# Reshaping a minibinder against a rhodanese-like protein

The surface that the binder covered was mostly loop, bordered by helices and a little strand, and it offered exposed backbone, a small hydrophobic patch and some acidic side chains. It belonged to a rhodanese-like protein from Alphaproteobacteria, and the binder was a helical miniprotein of 63 residues.

Target sequence: MNKTMKDFVAESRQKTQGSVEAANADGLVLDVREAHELDEDGRVPDAVHVPRGFLEAKADVTNEGGEKALHAAHSSGRPVHVLCASGARASLAAATLDEMGYIAQPIEGGLEGWREAGRPVEGGKAGSE

Starting binder: MSLVDEIERFMDEHGASAENRQRLGFLRRFAERNADNPRGRRLAERHLRNLYEDAKAEAAARQ

Computed backbone of the complex, before any changes:
């Protein structure tokens, strides 16, 4: 009876505004990976970086210490397109943002899907080719 | 006439900032891409109504 990660992801998909293909991810890109993942695997240009564990605090529009780019998306209705490595963390993050009043969608396939769609990625120790 | 079309017509008639026209653009694209998602449609409609109020306020400020 205990929930698994897959159970939480499935519930999140039922609650959210669906997902977005990387080719169509033209909203605010929100990267919820840990900092070392960006250093190791690269980062999306102009993406806002908020590790998943800080998300609720940074996305709360009443928090003066919050992330101003997220707060602007909240007020304007700009969709937040959430990125992680493969998509699972992004689905949970998008469900949280949805409950907080954002238009939020996980990017299908995460960074892997982003690369496959030919979207730009900068840096990364392994990807310095 | 959709709410997006109604707002666009208002903006064409009264003028709108580049920022508010960009907001209409991404809300229209979201709504089109997610037409089969009722949660997405309801949230987009809320933000479109907020945009409409902002557009009315900026038009009034130009008088």
């Amino acid at each position: 009876m205990n929930k698994t990660m897959k159970d939480f992801v499935a519930e999140s998909r039922q609650k959210t505004q669906g997902s977005v293909e990387a080719a169509n991810a033209d909203g605010l890109v929100l990267d919820v990976r840990e900092a070392h993942e960006l250093d190791e695997d690269g980062r999306v240009p102009d993406a806002v970086h908020v590790p998943r564990g800080f998300l609720e605090a940074k996305a709360d529009v009443t928090n003066e210490g919050g992330e101003k780019a997220l707060h602007a998306a909240h007020s304007s209705g700009r969709p937040v397109h959430v990125l992680c490595a493969s998509g699972a963390r992004a689905s949970l993050a998008a469900a949280t943002l949805d409950e907080m009043g954002y238009i939020a969608q996980p990017i299908e396939g995460g960074l892997e899907g982003w690369r496959e769609a030919g979207r730009p990625v900068e840096g990364g120790k392994a990807g310095s080719e | 006439m959709s709410l997006v079309d109604e707002i666009e017509r208002f903006m064409d008639e009264h003028g709108a900032s580049a920022e508010n026209r960009q907001r209409l653009g991404f809300l229209r694209r979201f709504a089109e891409r997610n037409a089969d998602n009722p949660r997405g449609r309801r949230l987009a409609e809320r933000h479109l109504r907020n945009l409409y109020e902002d557009a009315k306020a900026e038009a009034a400020a130009r008088q």

Every structure here was computed, and every verdict on binding was a prediction drawn from the modelled interface, not a measurement.

The binder met the target with its second and third helices and the loop between them. Each step made one change to the working design, meaning the best design up to that point.

## Step 1: Arg23Gln

Binder Arg23, in helix 2, lay against target Ser76 and hydrogen-bonded to its backbone. When Arg23Gln went into the binder, predicted affinity fell sharply.

The variant could not be placed reliably on the target, and arginine stayed. Glutamine can also donate hydrogen bonds, so the missing ingredient was probably reach or positive charge.

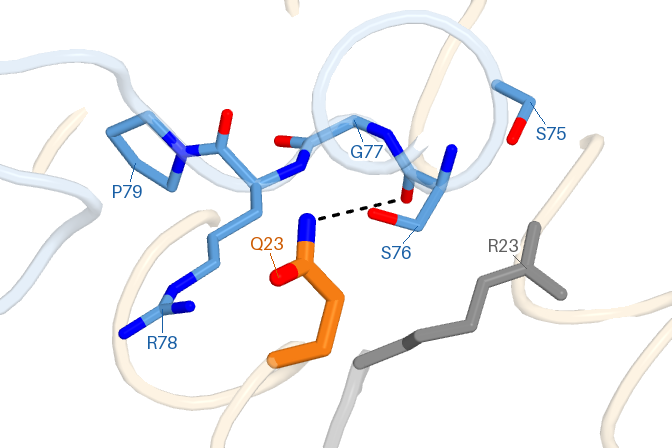
Arg23Gln beside target Ser76, Gly77 and Arg78, with the old side chain in gray, the new one in orange and target residues in blue. Each close-up shows one of several predicted models, with close polar atoms joined by dashes; the discussion ignores those that don't recur across predictions.

## Step 2: Arg23Asn

The same arginine, with its hold on target Ser76, next became asparagine. Given Arg23Asn, the expected binding was greatly diminished.

Again no convincing complex emerged, and the change was dropped. Both neutral amides had failed, suggesting that this target loop suited a long side chain ending in a charged donor.

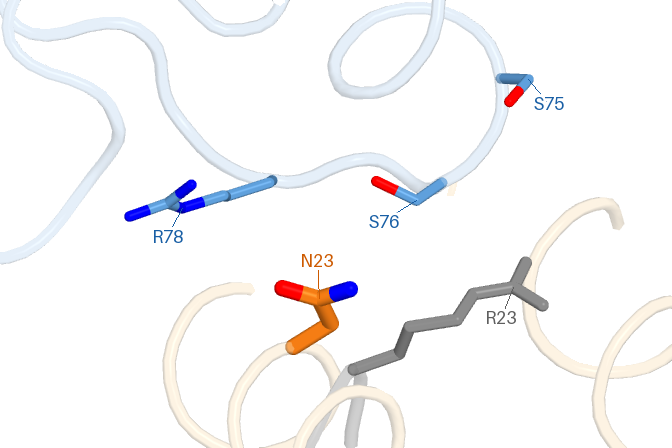
Arg23Asn with target Ser75, Ser76 and Arg78.

## Step 3: Phe26Trp

Phe26, in binder helix 2, rested on target Arg78 and Pro79. The binder was altered by Phe26Trp, and its predicted grip tightened.

Tryptophan kept the same partners, while binder Leu43 lost touch with target Ile103. The broader indole probably covered more of the proline ring and the arginine side chain, both good surfaces for an aromatic. Trp26 entered the working design.

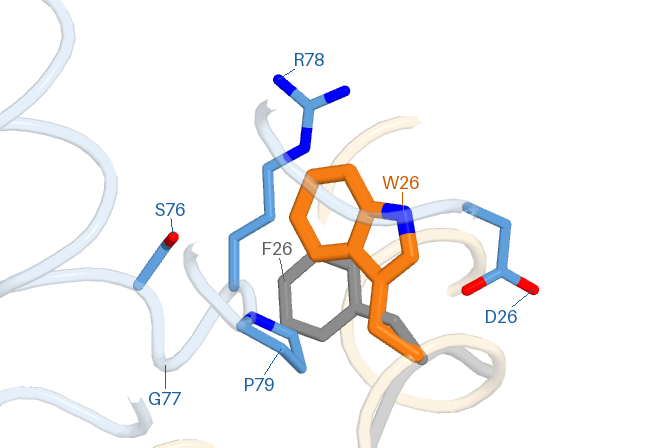
Phe26Trp with target Asp26, Arg78 and Pro79.

## Step 4: Phe30Met

One helical turn along, binder Phe30 sat among target Gln17, Pro79, Ile103 and Gln105. Following Phe30Met, the binder was predicted to bind far less tightly.

Its position on the target became uncertain, and phenylalanine was retained. Methionine is hydrophobic but flexible, and presumably could not replace a flat, rigid ring bridging separate stretches of the target chain.

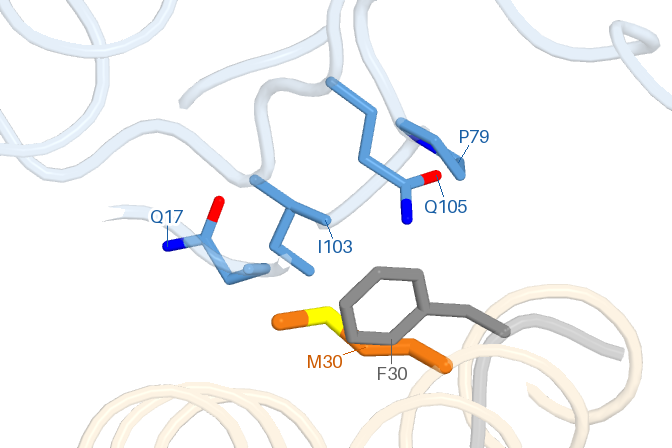
Phe30Met among target Gln17, Pro79, Ile103 and Gln105.

## Step 5: Trp26Lys

Lysine replaced the binder's indole over target Arg78 and Pro79. Trp26Lys left the design a much weaker binder in the prediction.

No dependable binding mode was found, so Trp26 stayed. The loss of the aromatic face was the likely cause, perhaps aggravated by a positive charge next to the target's arginine.

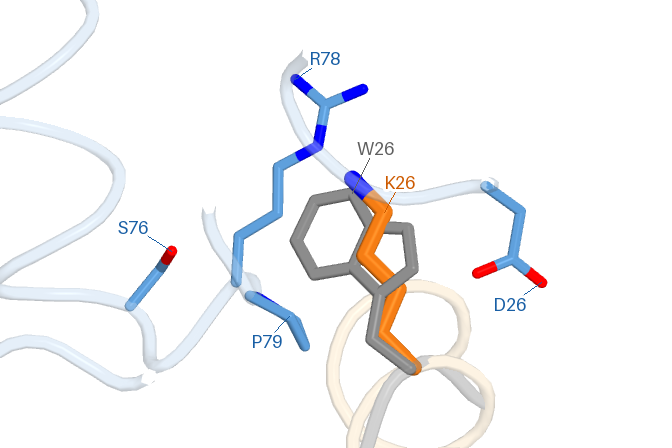
Trp26Lys, laid onto the earlier design's pose, with target Asp26, Arg78 and Pro79.

## Step 6: Arg29Leu

Binder Arg29, in helix 2, formed a salt bridge with target Asp26. When Arg29Leu was introduced, computed affinity held about level.

Leucine found no lasting partner, while binder Arg39 picked up a contact with target Thr16. The bridge seemed dispensable, possibly because binder Arg33 also paired with that aspartate. With nothing gained, the working design kept Arg29.

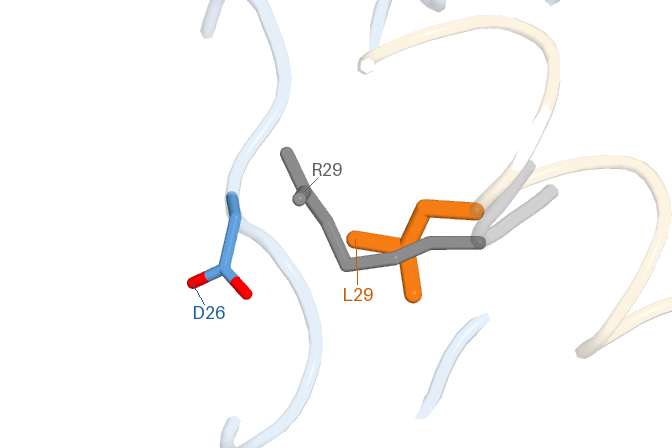
Arg29Leu opposite target Asp26.

## Step 7: His47Tyr

In helix 3, binder His47 leaned on target Gly77 and Ile103. Given His47Tyr, the model expected improved binding.

Tyrosine kept those contacts, reached target His74 and Ser76, and hydrogen-bonded to the backbone of target His74 and Gly101. Elsewhere, binder Asn37 gained a hydrogen bond to the backbone of target Gln17, binder Leu43 regained target Ile103, and binder Arg39 lost its bond to the backbone of target Asp98.

Tyrosine apparently suited these loops better, though this step could not separate the benefit of adding it from that of removing histidine. Tyr47 was carried forward.

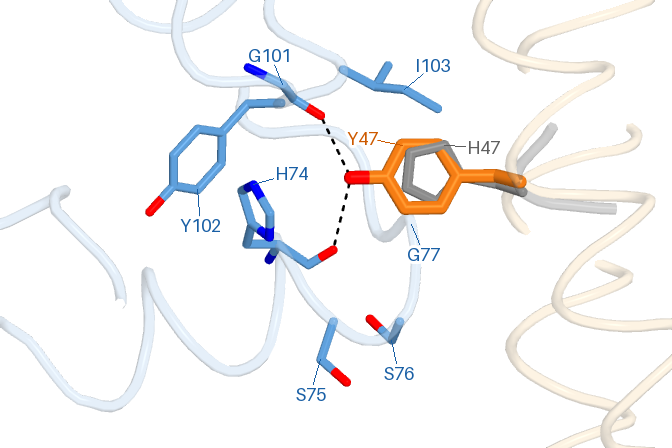
His47Tyr with target His74, Ser76, Gly77, Gly101 and Ile103.

## Step 8: Lys56Gln

Binder Lys56 lay farther along helix 3, with no persistent target contact. Following Lys56Gln, the binder was expected to bind about as tightly as the working design.

Glutamine was equally out of reach, which probably explained why losing the charge mattered so little. The change was not kept.

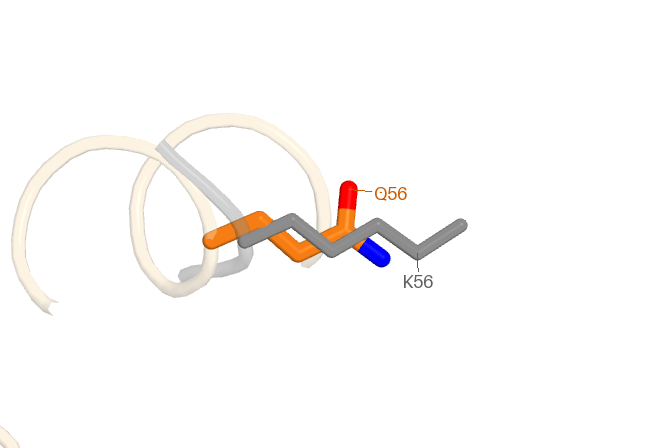
Lys56Gln, with no target residue near enough to be drawn.

## Step 9: Leu27Thr

Binder Leu27, in helix 2, only grazed target Gly77 and Ile103. Lightly engaged or not, it gave way to threonine, and Leu27Thr left the design a far weaker predicted binder.

The variant had no well-defined place on the target, and leucine stayed. Such slight contacts did not explain the loss. Threonine, being polar and beta-branched, may have disturbed the helix or its packing within the binder.

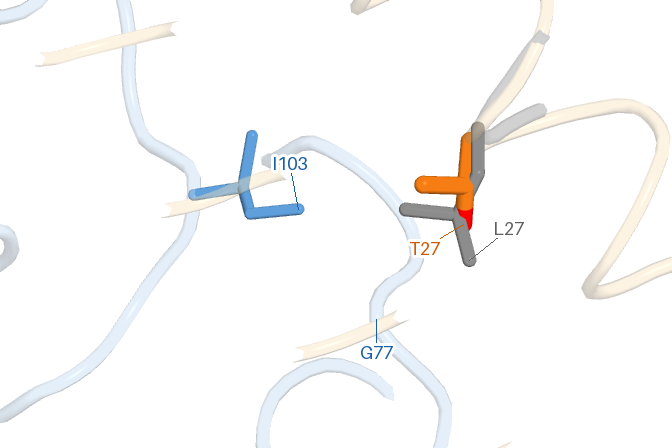
Leu27Thr near target Gly77 and Ile103.

## Step 10: Glu45Leu

Glu45, in binder helix 3, had no regular partner on the target. The binder was altered by Glu45Leu, and its modelled grip stayed much as it was.

Leucine did not engage the target either, the likely reason for the indifference. Binder Asn37 lost its bond to the backbone of target Gln17, and binder Leu43 slipped off target Ile103, without evident cost. Glu45 remained.

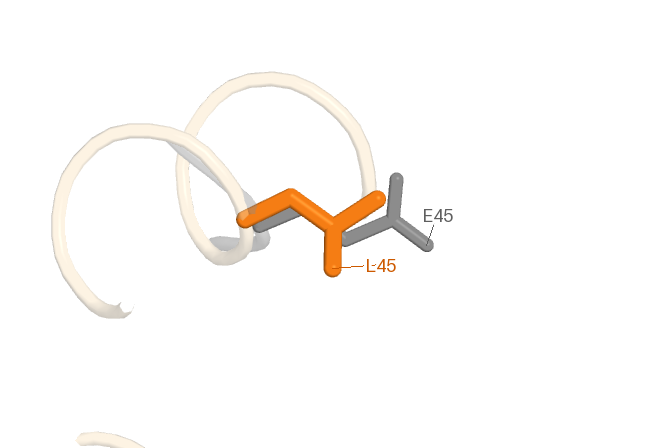
Glu45Leu, with no target residue within drawing distance.

## Step 11: Trp26Glu

This change put an acid where binder Trp26 covered target Arg78 and Pro79. When Trp26Glu went in, predicted affinity dropped steeply.

No trustworthy arrangement of the complex emerged, and tryptophan was kept. Glutamate might in principle have paired with the arginine, but both charges had now failed here, pointing to aromatic surface as the real requirement.

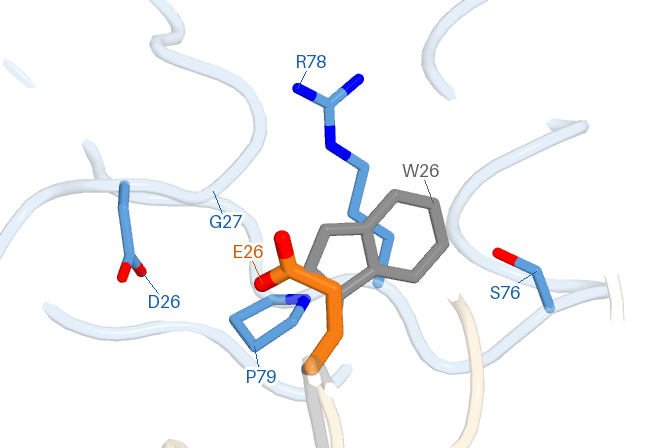
Trp26Glu, laid onto the earlier design's pose, with target Asp26, Arg78 and Pro79.

## Step 12: Arg33Ser

Binder Arg33, late in helix 2, lay along target Asn24, hydrogen-bonded to its backbone and formed a salt bridge with target Asp26. Given Arg33Ser, the expected binding was severely diminished.

Serine held on to none of this. Binder Phe30 traded target Pro79 for Gln17, binder Asn34 lost its hydrogen bond to target Gln105, and binder Asn37 no longer rested against target Gln17. The spread of these shifts suggested that Arg33 anchored this end of the helix, and it was retained.

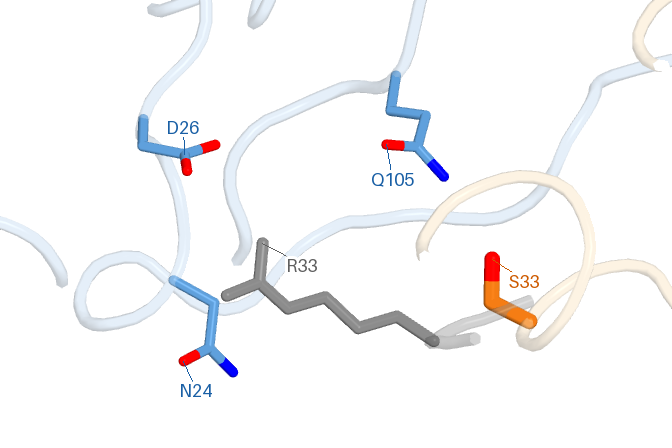
Arg33Ser with target Asn24, Asp26 and Gln105.

## Step 13: Gly40Ala

Binder Gly40, early in helix 3, just brushed target Gln17. The binder was altered by Gly40Ala, which tightened its computed grip.

The new methyl group settled against Gln17, although binder Phe30 lost contact with target Pro79. Alanine probably filled a small gap, and may also have steadied the helix, since it favors that conformation more than glycine does. Ala40 joined the working design.

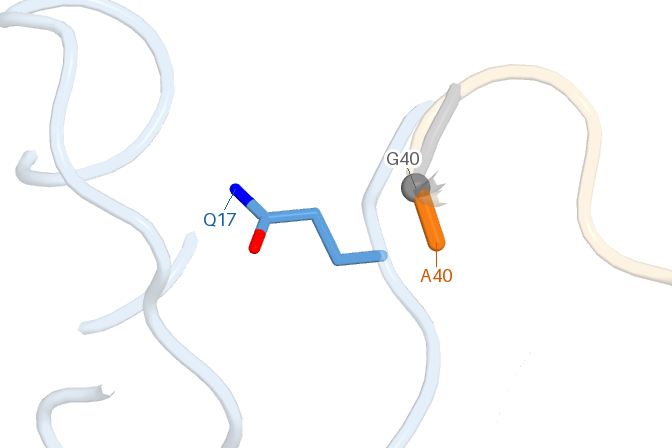
Gly40Ala beside target Gln17.

## Step 14: Tyr47Ser

Binder Tyr47 now hydrogen-bonded to the backbone of target His74 and Gly101 and lay against target Ser76, Gly77 and Ile103. Following Tyr47Ser, the binder was predicted to bind about as tightly as before.

Serine merely skimmed Gly77 and Ile103, while binder Phe30 recovered target Pro79. Tyrosine's hydrogen bonds thus seemed unnecessary. Perhaps the earlier gain had come from removing histidine, or Ala40 had since made this position less important. Tyr47 stayed, as serine offered no advantage.

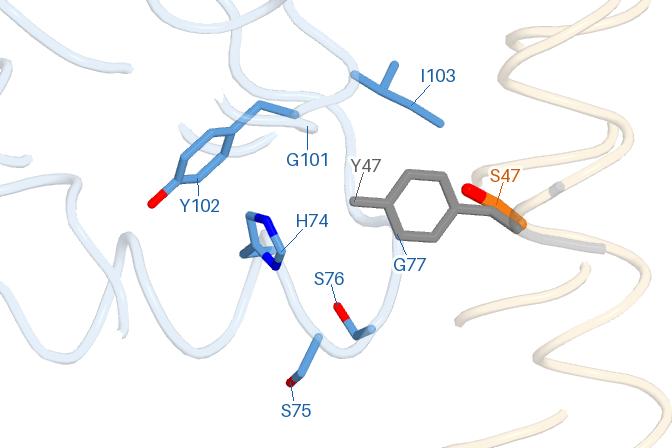
Tyr47Ser with target His74, Gly77, Gly101 and Ile103.

## Step 15: Arg39His

Binder Arg39, near the start of helix 3, touched target Thr16 and formed a salt bridge with target Asp98. Arg39His left the design a roughly equal binder by prediction.

Histidine contacted both residues and hydrogen-bonded to Asp98, which plausibly made up for the lost ion pair. The working design kept arginine.

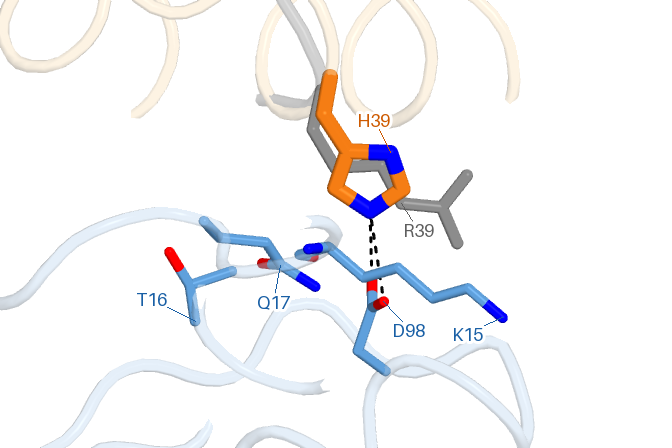
Arg39His with target Lys15, Thr16, Gln17 and Asp98.

## Step 16: Arg29Met

Methionine took the place of binder Arg29, which was still paired with target Asp26. When Arg29Met was put into the binder, modelled affinity was essentially maintained.

Like leucine, methionine made no sustained contact, strengthening the inference that this salt bridge contributed little. The change was not adopted.

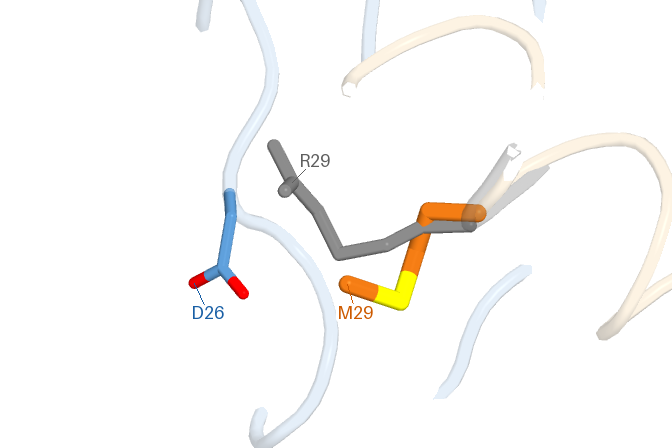
Arg29Met opposite target Asp26.

## Step 17: Tyr47Asn

Asparagine replaced binder Tyr47, which still bonded to the backbone of target His74 and Gly101 and touched target Ser76, Gly77 and Ile103. Given Tyr47Asn, the expected binding was about unaltered.

Asparagine sat against Gly77 and Ile103 without the hydrogen bonds. Histidine had done the same, so contacts alone did not explain why only histidine fared worse than tyrosine. Tyr47 remained.

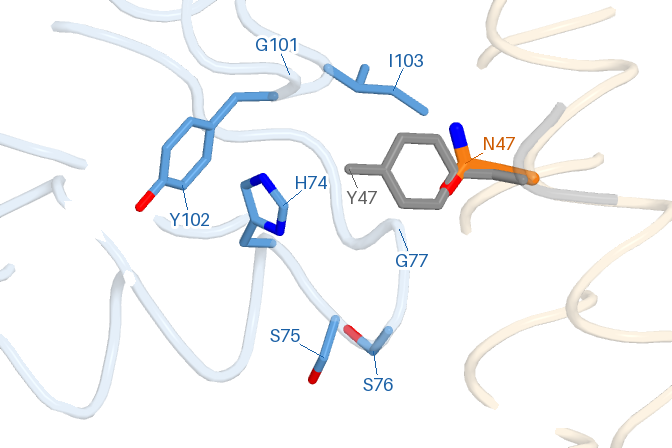
Tyr47Asn with target His74, Gly77, Gly101 and Ile103.

## The resulting design: Phe26Trp + Gly40Ala + His47Tyr

The best design carried Phe26Trp + Gly40Ala + His47Tyr. It was predicted to bind far better than the starting binder, and its interface was modelled with confidence.

Final binder: MSLVDEIERFMDEHGASAENRQRLGWLRRFAERNADNPRARRLAERYLRNLYEDAKAEAAARQ

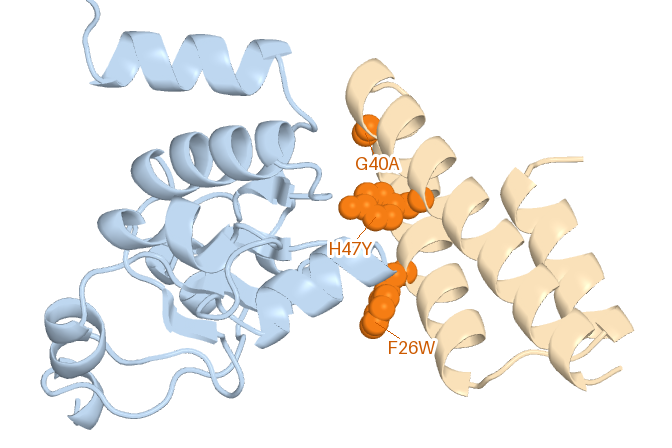
The whole final complex, with the target in pale blue, the binder in pale orange and the side chains changed by Phe26Trp + Gly40Ala + His47Tyr as orange spheres.

## What this target wanted from a binder

The predictions placed most of the load on binder helix 2. They favored an aromatic at position 26 over target Arg78 and Pro79, with tryptophan ahead of phenylalanine, and a phenyl ring at 30 against target Gln17, Ile103 and Gln105. On either side they favored arginines that reached target backbone, with binder Arg23 at target Ser76 and binder Arg33 at target Asn24, where it also paired with target Asp26. Leucine was preferred at binder position 27, possibly for the sake of the fold.

In helix 3 the predictions favored alanine over glycine at 40, facing target Gln17. Tyrosine beat histidine at binder position 47, although serine and asparagine did about as well once Ala40 was present. Binder positions 29, 39, 45 and 56 tolerated the changes tried.

The changes to avoid, by these predictions, were shorter amides at 23, either charge at 26, threonine at 27, methionine at 30 and serine at 33. What they favored above all was an aromatic centre on helix 2, flanked by long arginines bonded to the target's backbone.